# Antibody design against uroporphyrin-III C-methyltransferase

Target, uroporphyrin-III C-methyltransferase: MGTITARRSYDDAPHAHEKRYLVERLWPRGVRKEDLALDGWLKDVAPSPELRQWFGHDPAKWEEFRRRYIAELDAHPESWRPLLEAARTHDVVLLYSARDETHNNAVVLRDYLRKKTQRAGR

Starting antibody Fv, numbered sequentially along each chain: VH: QVQLQESGPGLVKPSETLSVTCTVSGGSGSISSYHWGWIRQPPGKGLEWIGSILPSELPYYNPSLKSRVTISVDTSKNQFSLKLSSVTAADTAVYYCARYLEVPDDYWNGIDIVAFDHWGQGTLVTVSS VL: DIQMTQSPSTLSASVGDSVTITCRASQSIYNELAWYQQKPGKAPKLLIYKASNLHSGVPSRFSGSGSGTEFTLTISSLQPDDFATYYCQQSSSSPYTFGQGTKLEIK

Here is the predicted structure of the unmutated complex.
Amino acid sequence: MGTITARRSYDDAPHAHEKRYLVERLWPRGVRKEDLALDGWLKDVAPSPELRQWFGHDPAKWEEFRRRYIAELDAHPESWRPLLEAARTHDVVLLYSARDETHNNAVVLRDYLRKKTQRAGR
Amino acid sequence: QVQLQESGPGLVKPSETLSVTCTVSGGSGSISSYHWGWIRQPPGKGLEWIGSILPSELPYYNPSLKSRVTISVDTSKNQFSLKLSSVTAADTAVYYCARYLEVPDDYWNGIDIVAFDHWGQGTLVTVSS
Amino acid sequence: DIQMTQSPSTLSASVGDSVTITCRASQSIYNELAWYQQKPGKAPKLLIYKASNLHSGVPSRFSGSGSGTEFTLTISSLQPDDFATYYCQQSSSSPYTFGQGTKLEIK
């Protein structure tokens, strides 16, 4: 079982033997499409547009954002199943765009997927 | 001012591979600066999204066509191409290439890919023996 | 797949009329909806993106509204150039499906 990590797309440098997924609904501003090597752009796993607008990166809303995003993930396992499949054989990197490296959607998704790998067994 | 032009054989035999190339000219950006797509329309019918591609060989396809479709980019020729294998009469359609409208979002520090704002004229491909 | 249903399928109107075309999604797409105009033998032309944003160069008599599952395109004071077929398309979830079209005919 490979690792599941979150990395900011603006700080990204490709590493061998990893699978790389952009988990944002929007493309990172100022990053040329040929310069971001991806194995997938999983727009559907990102928080819904409604949830993103409501959150607005407001730190006071973090705990409720996390709870609501987990509920969206629970409702749509098809959106993240490819990430679990990739993690069976490769290190998986979740690329995100937010400046806040601790309170963002990719961190929630990373922790969510790590729990799924523990519960799913081998 | 950007112009898209589809080209390729207008007649394809059943079971063979349909191939259309989109040549991009005009405008100020290279093909690698945008997100692109293919759409088709059977005569007298509605529109169907076939697939989309980033220039870095990252296509994504309509699941109904996924097993038969390949979209590729040639940045040196400013072209992207569609191949559809094992065609039948149901694949007869006008094939359009198109460019996505990209809308900056300062709040999310991202680019929203929202709709197709530039289309080629379309090319009819007929599947017939 | 998200199904997009347009109504009516055909609409007859006169120059100067105002008309409304409806597009309904089978599940919420928030505001991720576009409207296109297509004339016979021509490629579609983008009118509205993100439900209500008028694309550059499109006359202001075109307007869009809606969110969630129900959307409308309104054309006020119809001109001869507006008689065409109109399509909605969702960009919320792949496959990015179109409505079946609404043909606007001159009365």

All structures, and all verdicts on whether a change strengthened, weakened or maintained binding, were computed rather than measured.

## The heavy-chain CDR3 and its neighboring loops

Heavy-chain W108F+I113L came out ahead of the starting antibody in the prediction and became the working design. Heavy-chain W108 had rested against target L26, R52 and H57, whereas the smaller F108 ring lay against target R52 and Q53. Heavy-chain L113 covered target W41, as isoleucine had. Elsewhere, heavy-chain S56 gained a hydrogen bond to the target K33 backbone. The loop may have settled better with these reshaped hydrophobic side chains, but neither change was tested alone.

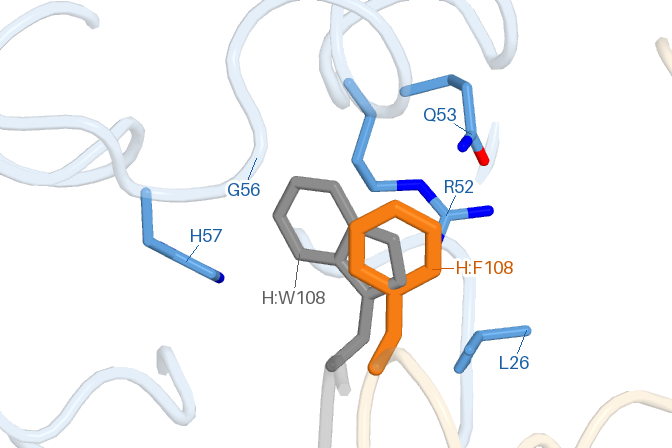
Heavy-chain W108F, with the old side chain in gray, the new one in orange, and target L26, R52, Q53 and H57 in blue. Only one of the repeated predictions is pictured each time, with dashes for its possible hydrogen bonds; the text goes by what most predictions agree on, which may be fewer bonds.

For heavy-chain L54R+E102Q+Y107Q with light-chain Y96D, the predicted effect was strongly negative. Heavy-chain L54, in CDR2, had leaned on target W27 and K33, while both replaced tyrosines only grazed the target. The candidate could not be placed reliably. An arginine near target K33 may have been repelled, particularly with the charge of heavy-chain E102 removed.

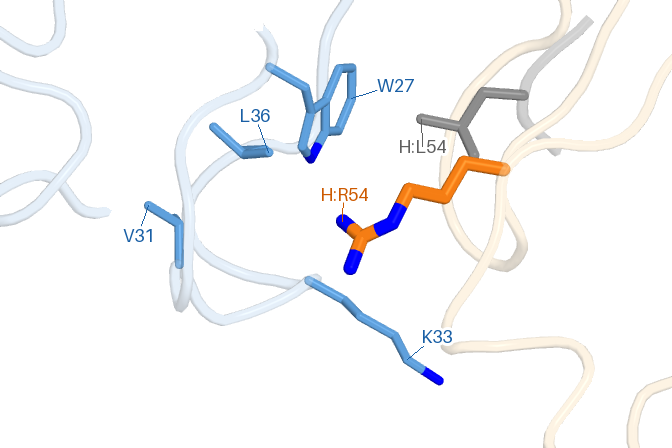
Heavy-chain L54R with target W27, V31, K33 and L36.

Heavy-chain S33D+G110R with light-chain E32F+S94W fell far behind in the prediction. Heavy-chain G110 had skimmed target L26, W27 and R29, and the light-chain S94 backbone had hydrogen-bonded to target D44. No dependable binding arrangement emerged. Crowding was a plausible cause, since arginine and tryptophan need far more room than glycine and serine.

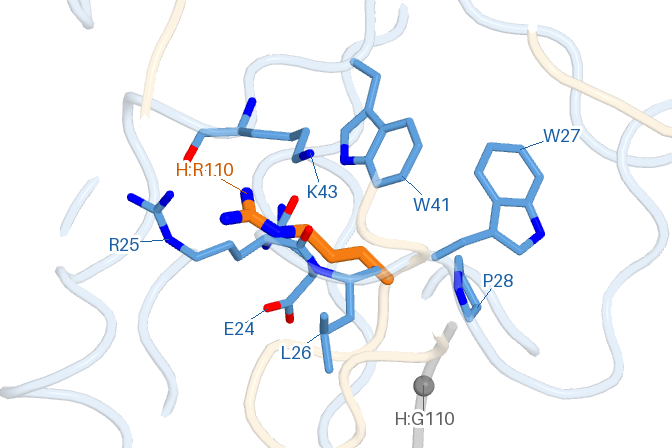
Heavy-chain G110R, overlaid on the working design's pose, with target L26, W27, P28 and W41.

A large negative effect was predicted for heavy-chain Y34T+Y107R with light-chain E32W+Y96N. All the original residues had been marginal at the interface, including light-chain E32 beside target R25 and P49. The new complex was uncertain, and the old contacts did not explain the loss.

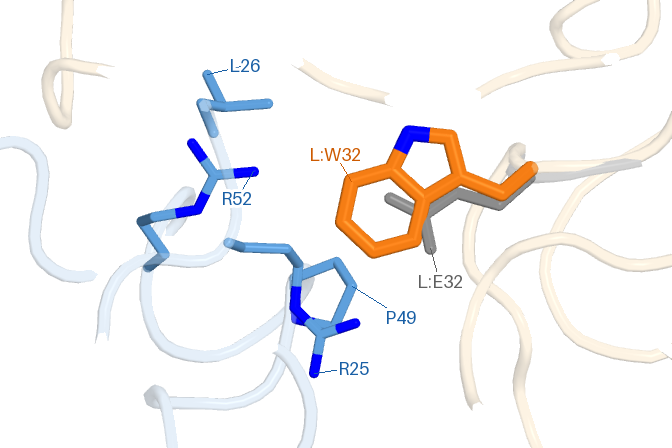
Light-chain E32W, overlaid on the working design's pose, with target R25, L26, P49 and R52.

Heavy-chain F108I+L113G came out far behind in the prediction. It removed both the ring lying on target R52 and Q53 and the side chain covering target W41, and the antibody had no clear placement. Lost hydrophobic contact probably contributed, and glycine may also have loosened the loop.

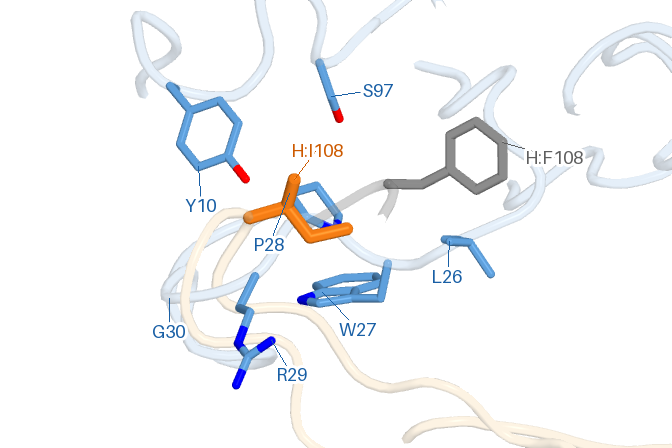
Heavy-chain F108I, overlaid on the working design's pose, with target Y10, L26, W27 and R29.

## The light-chain CDR1 and the heavy-chain loops

Heavy-chain L54Q with light-chain Y30H had a negative predicted effect. Light-chain Y30 had rested on target P49 and E50 while hydrogen-bonding to target Q53. Histidine kept that bond and added a backbone hydrogen bond with target E50, but lost the packing. Heavy-chain Q54 stayed against target K33 and left W27, and heavy-chain S56 and E57 lost hydrogen bonds to the target backbone. Polar contact seemed a poor substitute for nonpolar coverage here.

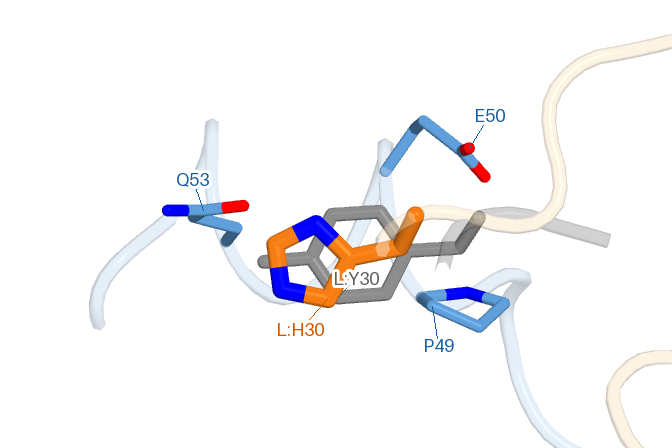
Light-chain Y30H with target P49, E50 and Q53.

The prediction put heavy-chain Y34D+F108R with light-chain Y30P+S92N far behind. The rings of heavy-chain F108 and light-chain Y30 had both lain along the target helix spanning P49 to Q53, and the light-chain S92 backbone had bonded to target R25. The new contacts could not be established. Losing both rings and bringing a positive charge toward target R52 were possible causes.

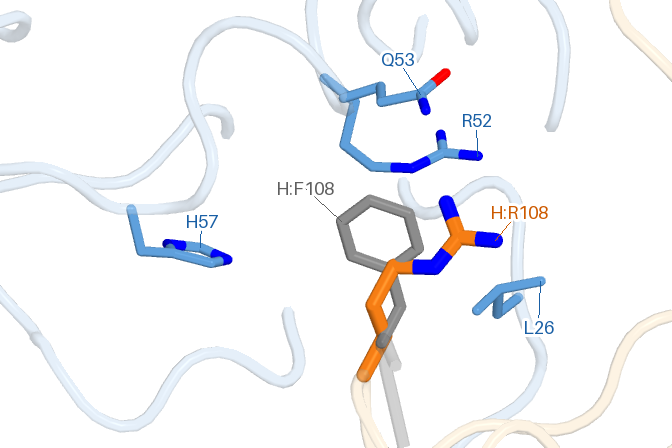
Heavy-chain F108R with target L26, R52, Q53 and H57.

With heavy-chain F108M+N109S and light-chain Y30L+S93G, the predicted effect was sharply negative. The same rings gave way to nonaromatic hydrophobic side chains, and the heavy-chain asparagine resting against target R29 was shortened. No trustworthy complex resulted. Hydrophobicity alone may not have replaced the flat rings, although the accompanying changes clouded that reading.

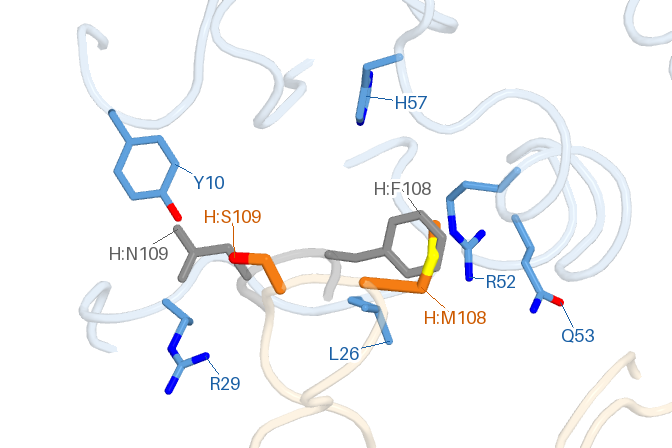
Heavy-chain F108M+N109S with target L26, R29, R52, Q53 and H57.

## Around target R29, K33 and W41

Heavy-chain N109D+G110N trailed the working design by a wide margin in the prediction. Heavy-chain N109 had lain against target R29, with G110 close to target L26 and W27. Although aspartate can pair with arginine, the candidate found no reliable position on the target. This stretch of CDR3 may have depended on the small size or backbone freedom of glycine.

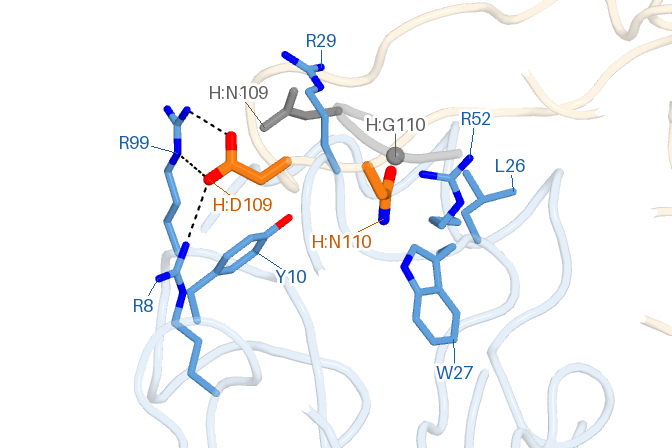
Heavy-chain N109D+G110N with target Y10, L26, W27 and R29.

Heavy-chain H35F+P104I had a positive predicted effect, and both changes entered the working design. In heavy-chain CDR1, H35 had contacted target W41, whereas F35 reached target W27 and K33 as well. In heavy-chain CDR3, I104 settled against target R29, which proline had only brushed. Heavy-chain L54 shifted from target W27 and K33 to W41. The new side chains plausibly suited the tryptophan rings and the hydrocarbon stems of lysine and arginine, though their contributions could not be separated.

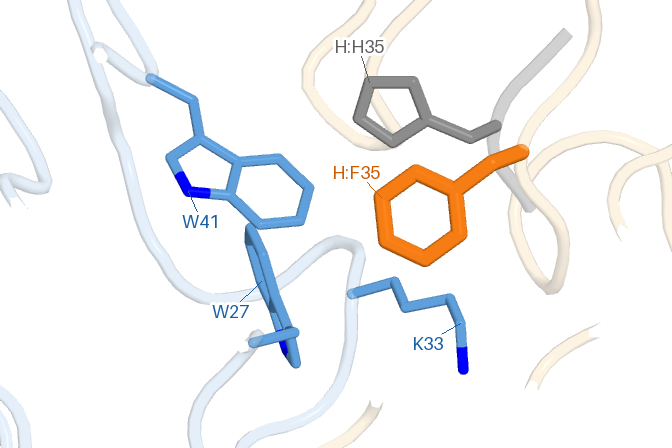
Heavy-chain H35F with target W27, K33 and W41.

Against this working design, heavy-chain Y60L+Y107R+G110P with light-chain S93G came out far behind in the prediction. Heavy-chain Y60 had hydrogen-bonded to target D44, and heavy-chain Y107 had lain against target G56 and bonded to its backbone. The candidate's placement was unresolved. Losing those bonds may have mattered, as may forcing a rigid proline into the glycine position.

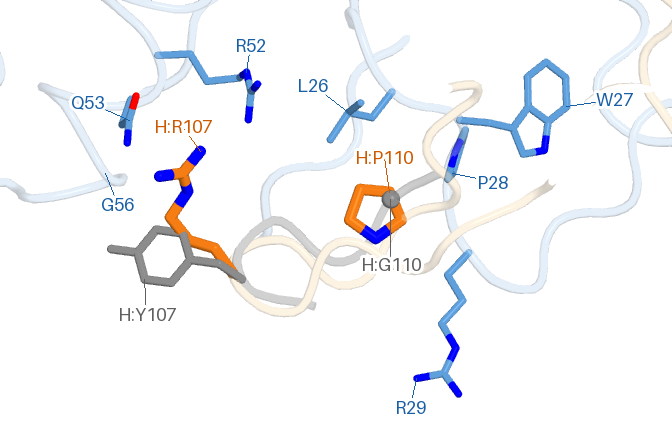
Heavy-chain Y107R+G110P with target L26, W27, R29, Q53 and G56.

The predicted effect of heavy-chain S33D+I104D+F108S+N109G was strongly negative. Heavy-chain D104 stayed against target R29 and formed a salt bridge with it, but heavy-chain G109 lost the packing and backbone hydrogen bond there. Heavy-chain S108 offered a hydrogen bond to target R52 in place of ring contact with R52, Q53 and H57. Heavy-chain D33 sat near the similarly charged target E34. The new polar bonds apparently could not offset the lost packing and possible repulsion.

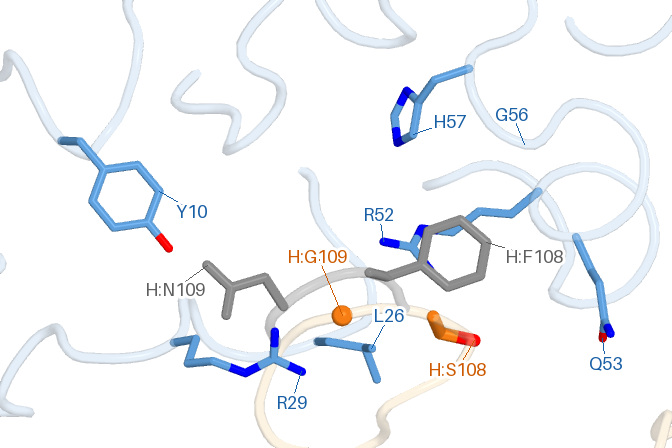
Heavy-chain F108S+N109G with target R29, R52, Q53 and H57.

Heavy-chain F35D+N109G came out behind in the prediction. Heavy-chain D35 formed a salt bridge with target K33 but left target W27 and W41. Heavy-chain G109 again lost its hold on target R29, and the salt bridge from heavy-chain D106 to that arginine disappeared. A new charge pair again seemed insufficient to repay lost contact, though either change could have been responsible.

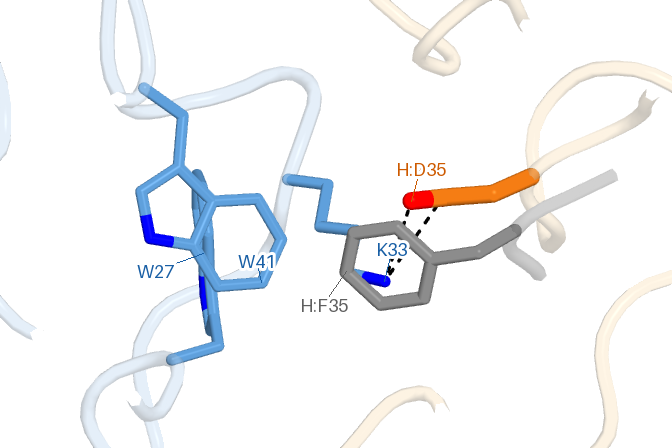
Heavy-chain F35D with target W27, K33 and W41.

Heavy-chain F35W+D106Q was roughly neutral in the prediction and was not carried forward. Heavy-chain W35 contacted target W27, K33 and W41 just as phenylalanine had, while heavy-chain Q106 gave up the salt bridge to target R29. The site appeared to accept a larger ring. Either the salt bridge mattered little or the two changes offset each other.

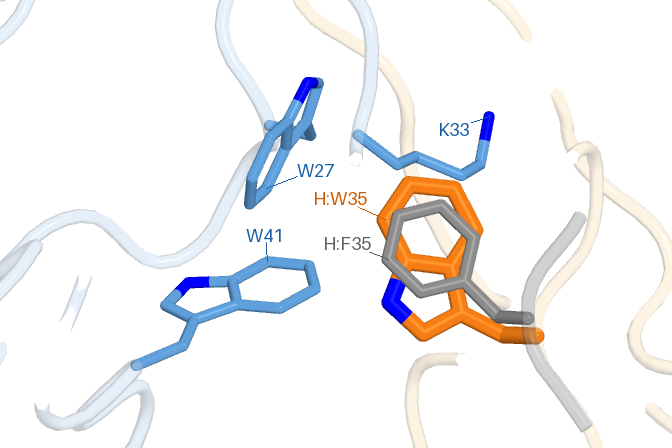
Heavy-chain F35W with target W27, K33 and W41.

## Around target R25, P49 and E34

Heavy-chain S32D with light-chain E32L+S92L+Y96W came out ahead in the prediction and became the working design. Light-chain L92 kept the backbone hydrogen bond to target R25 and added contact with target P49. Light-chain L32 only brushed that proline, where glutamate had rested against it, and light-chain W96 made no lasting target contact.

Heavy-chain Y34 gained a backbone hydrogen bond to target K33, while heavy-chain E102 lost its salt bridge there and heavy-chain D32 sat near the like charge of target E34. The nonpolar fit of light-chain L92 against proline may have helped, but no single change could be credited.

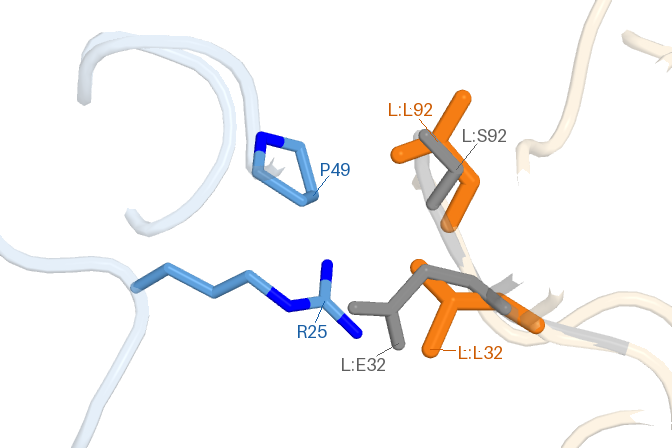
Light-chain E32L+S92L with target R25 and P49.

## The whole interface

The best design overall carried heavy-chain S32D+H35F+P104I+W108F+I113L and light-chain E32L+S92L+Y96W. It came out far ahead of the starting antibody in the prediction, with a confidently modelled interface.

Final sequence: VH: QVQLQESGPGLVKPSETLSVTCTVSGGSGSIDSYFWGWIRQPPGKGLEWIGSILPSELPYYNPSLKSRVTISVDTSKNQFSLKLSSVTAADTAVYYCARYLEVIDDYFNGIDLVAFDHWGQGTLVTVSS VL: DIQMTQSPSTLSASVGDSVTITCRASQSIYNLLAWYQQKPGKAPKLLIYKASNLHSGVPSRFSGSGSGTEFTLTISSLQPDDFATYYCQQSLSSPWTFGQGTKLEIK

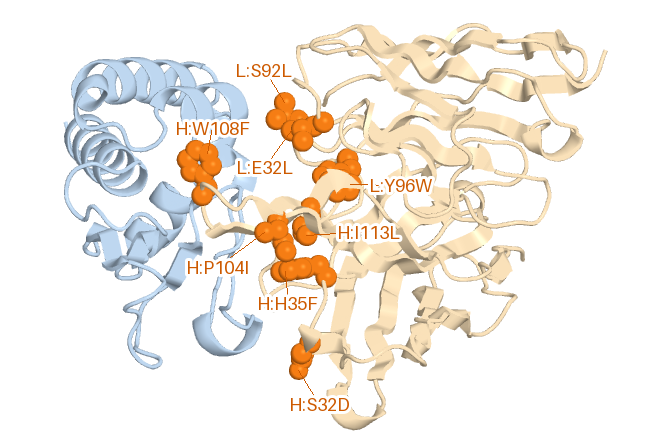
The final complex, with the target in pale blue, the antibody in pale orange, and side chains that differ from the start as orange spheres.

The predictions favored aromatic and hydrophobic coverage of two target surfaces. Around target W27, K33 and W41, they favored phenylalanine or tryptophan at heavy-chain 35, supported by heavy-chain L54, Y60 and L113. From target P49 to H57, they favored rings at heavy-chain 107 and 108 and light-chain 30, with leucine at light-chain 92. The target loop from R25 to R29 was held by heavy-chain I104 and N109, by backbone hydrogen bonds, and by salt bridges from heavy-chain D106 and D112, of which D106 appeared replaceable.

The predictions disfavored candidates that replaced heavy-chain N109 or G110, removed the ring at heavy-chain 108, replaced light-chain Y30, or traded broad packing for an isolated polar bond. Because every candidate combined changes, these preferences were inferences. On balance, the predictions favored keeping the contact rings and the heavy-chain CDR3 backbone intact while adding nonpolar contact around them.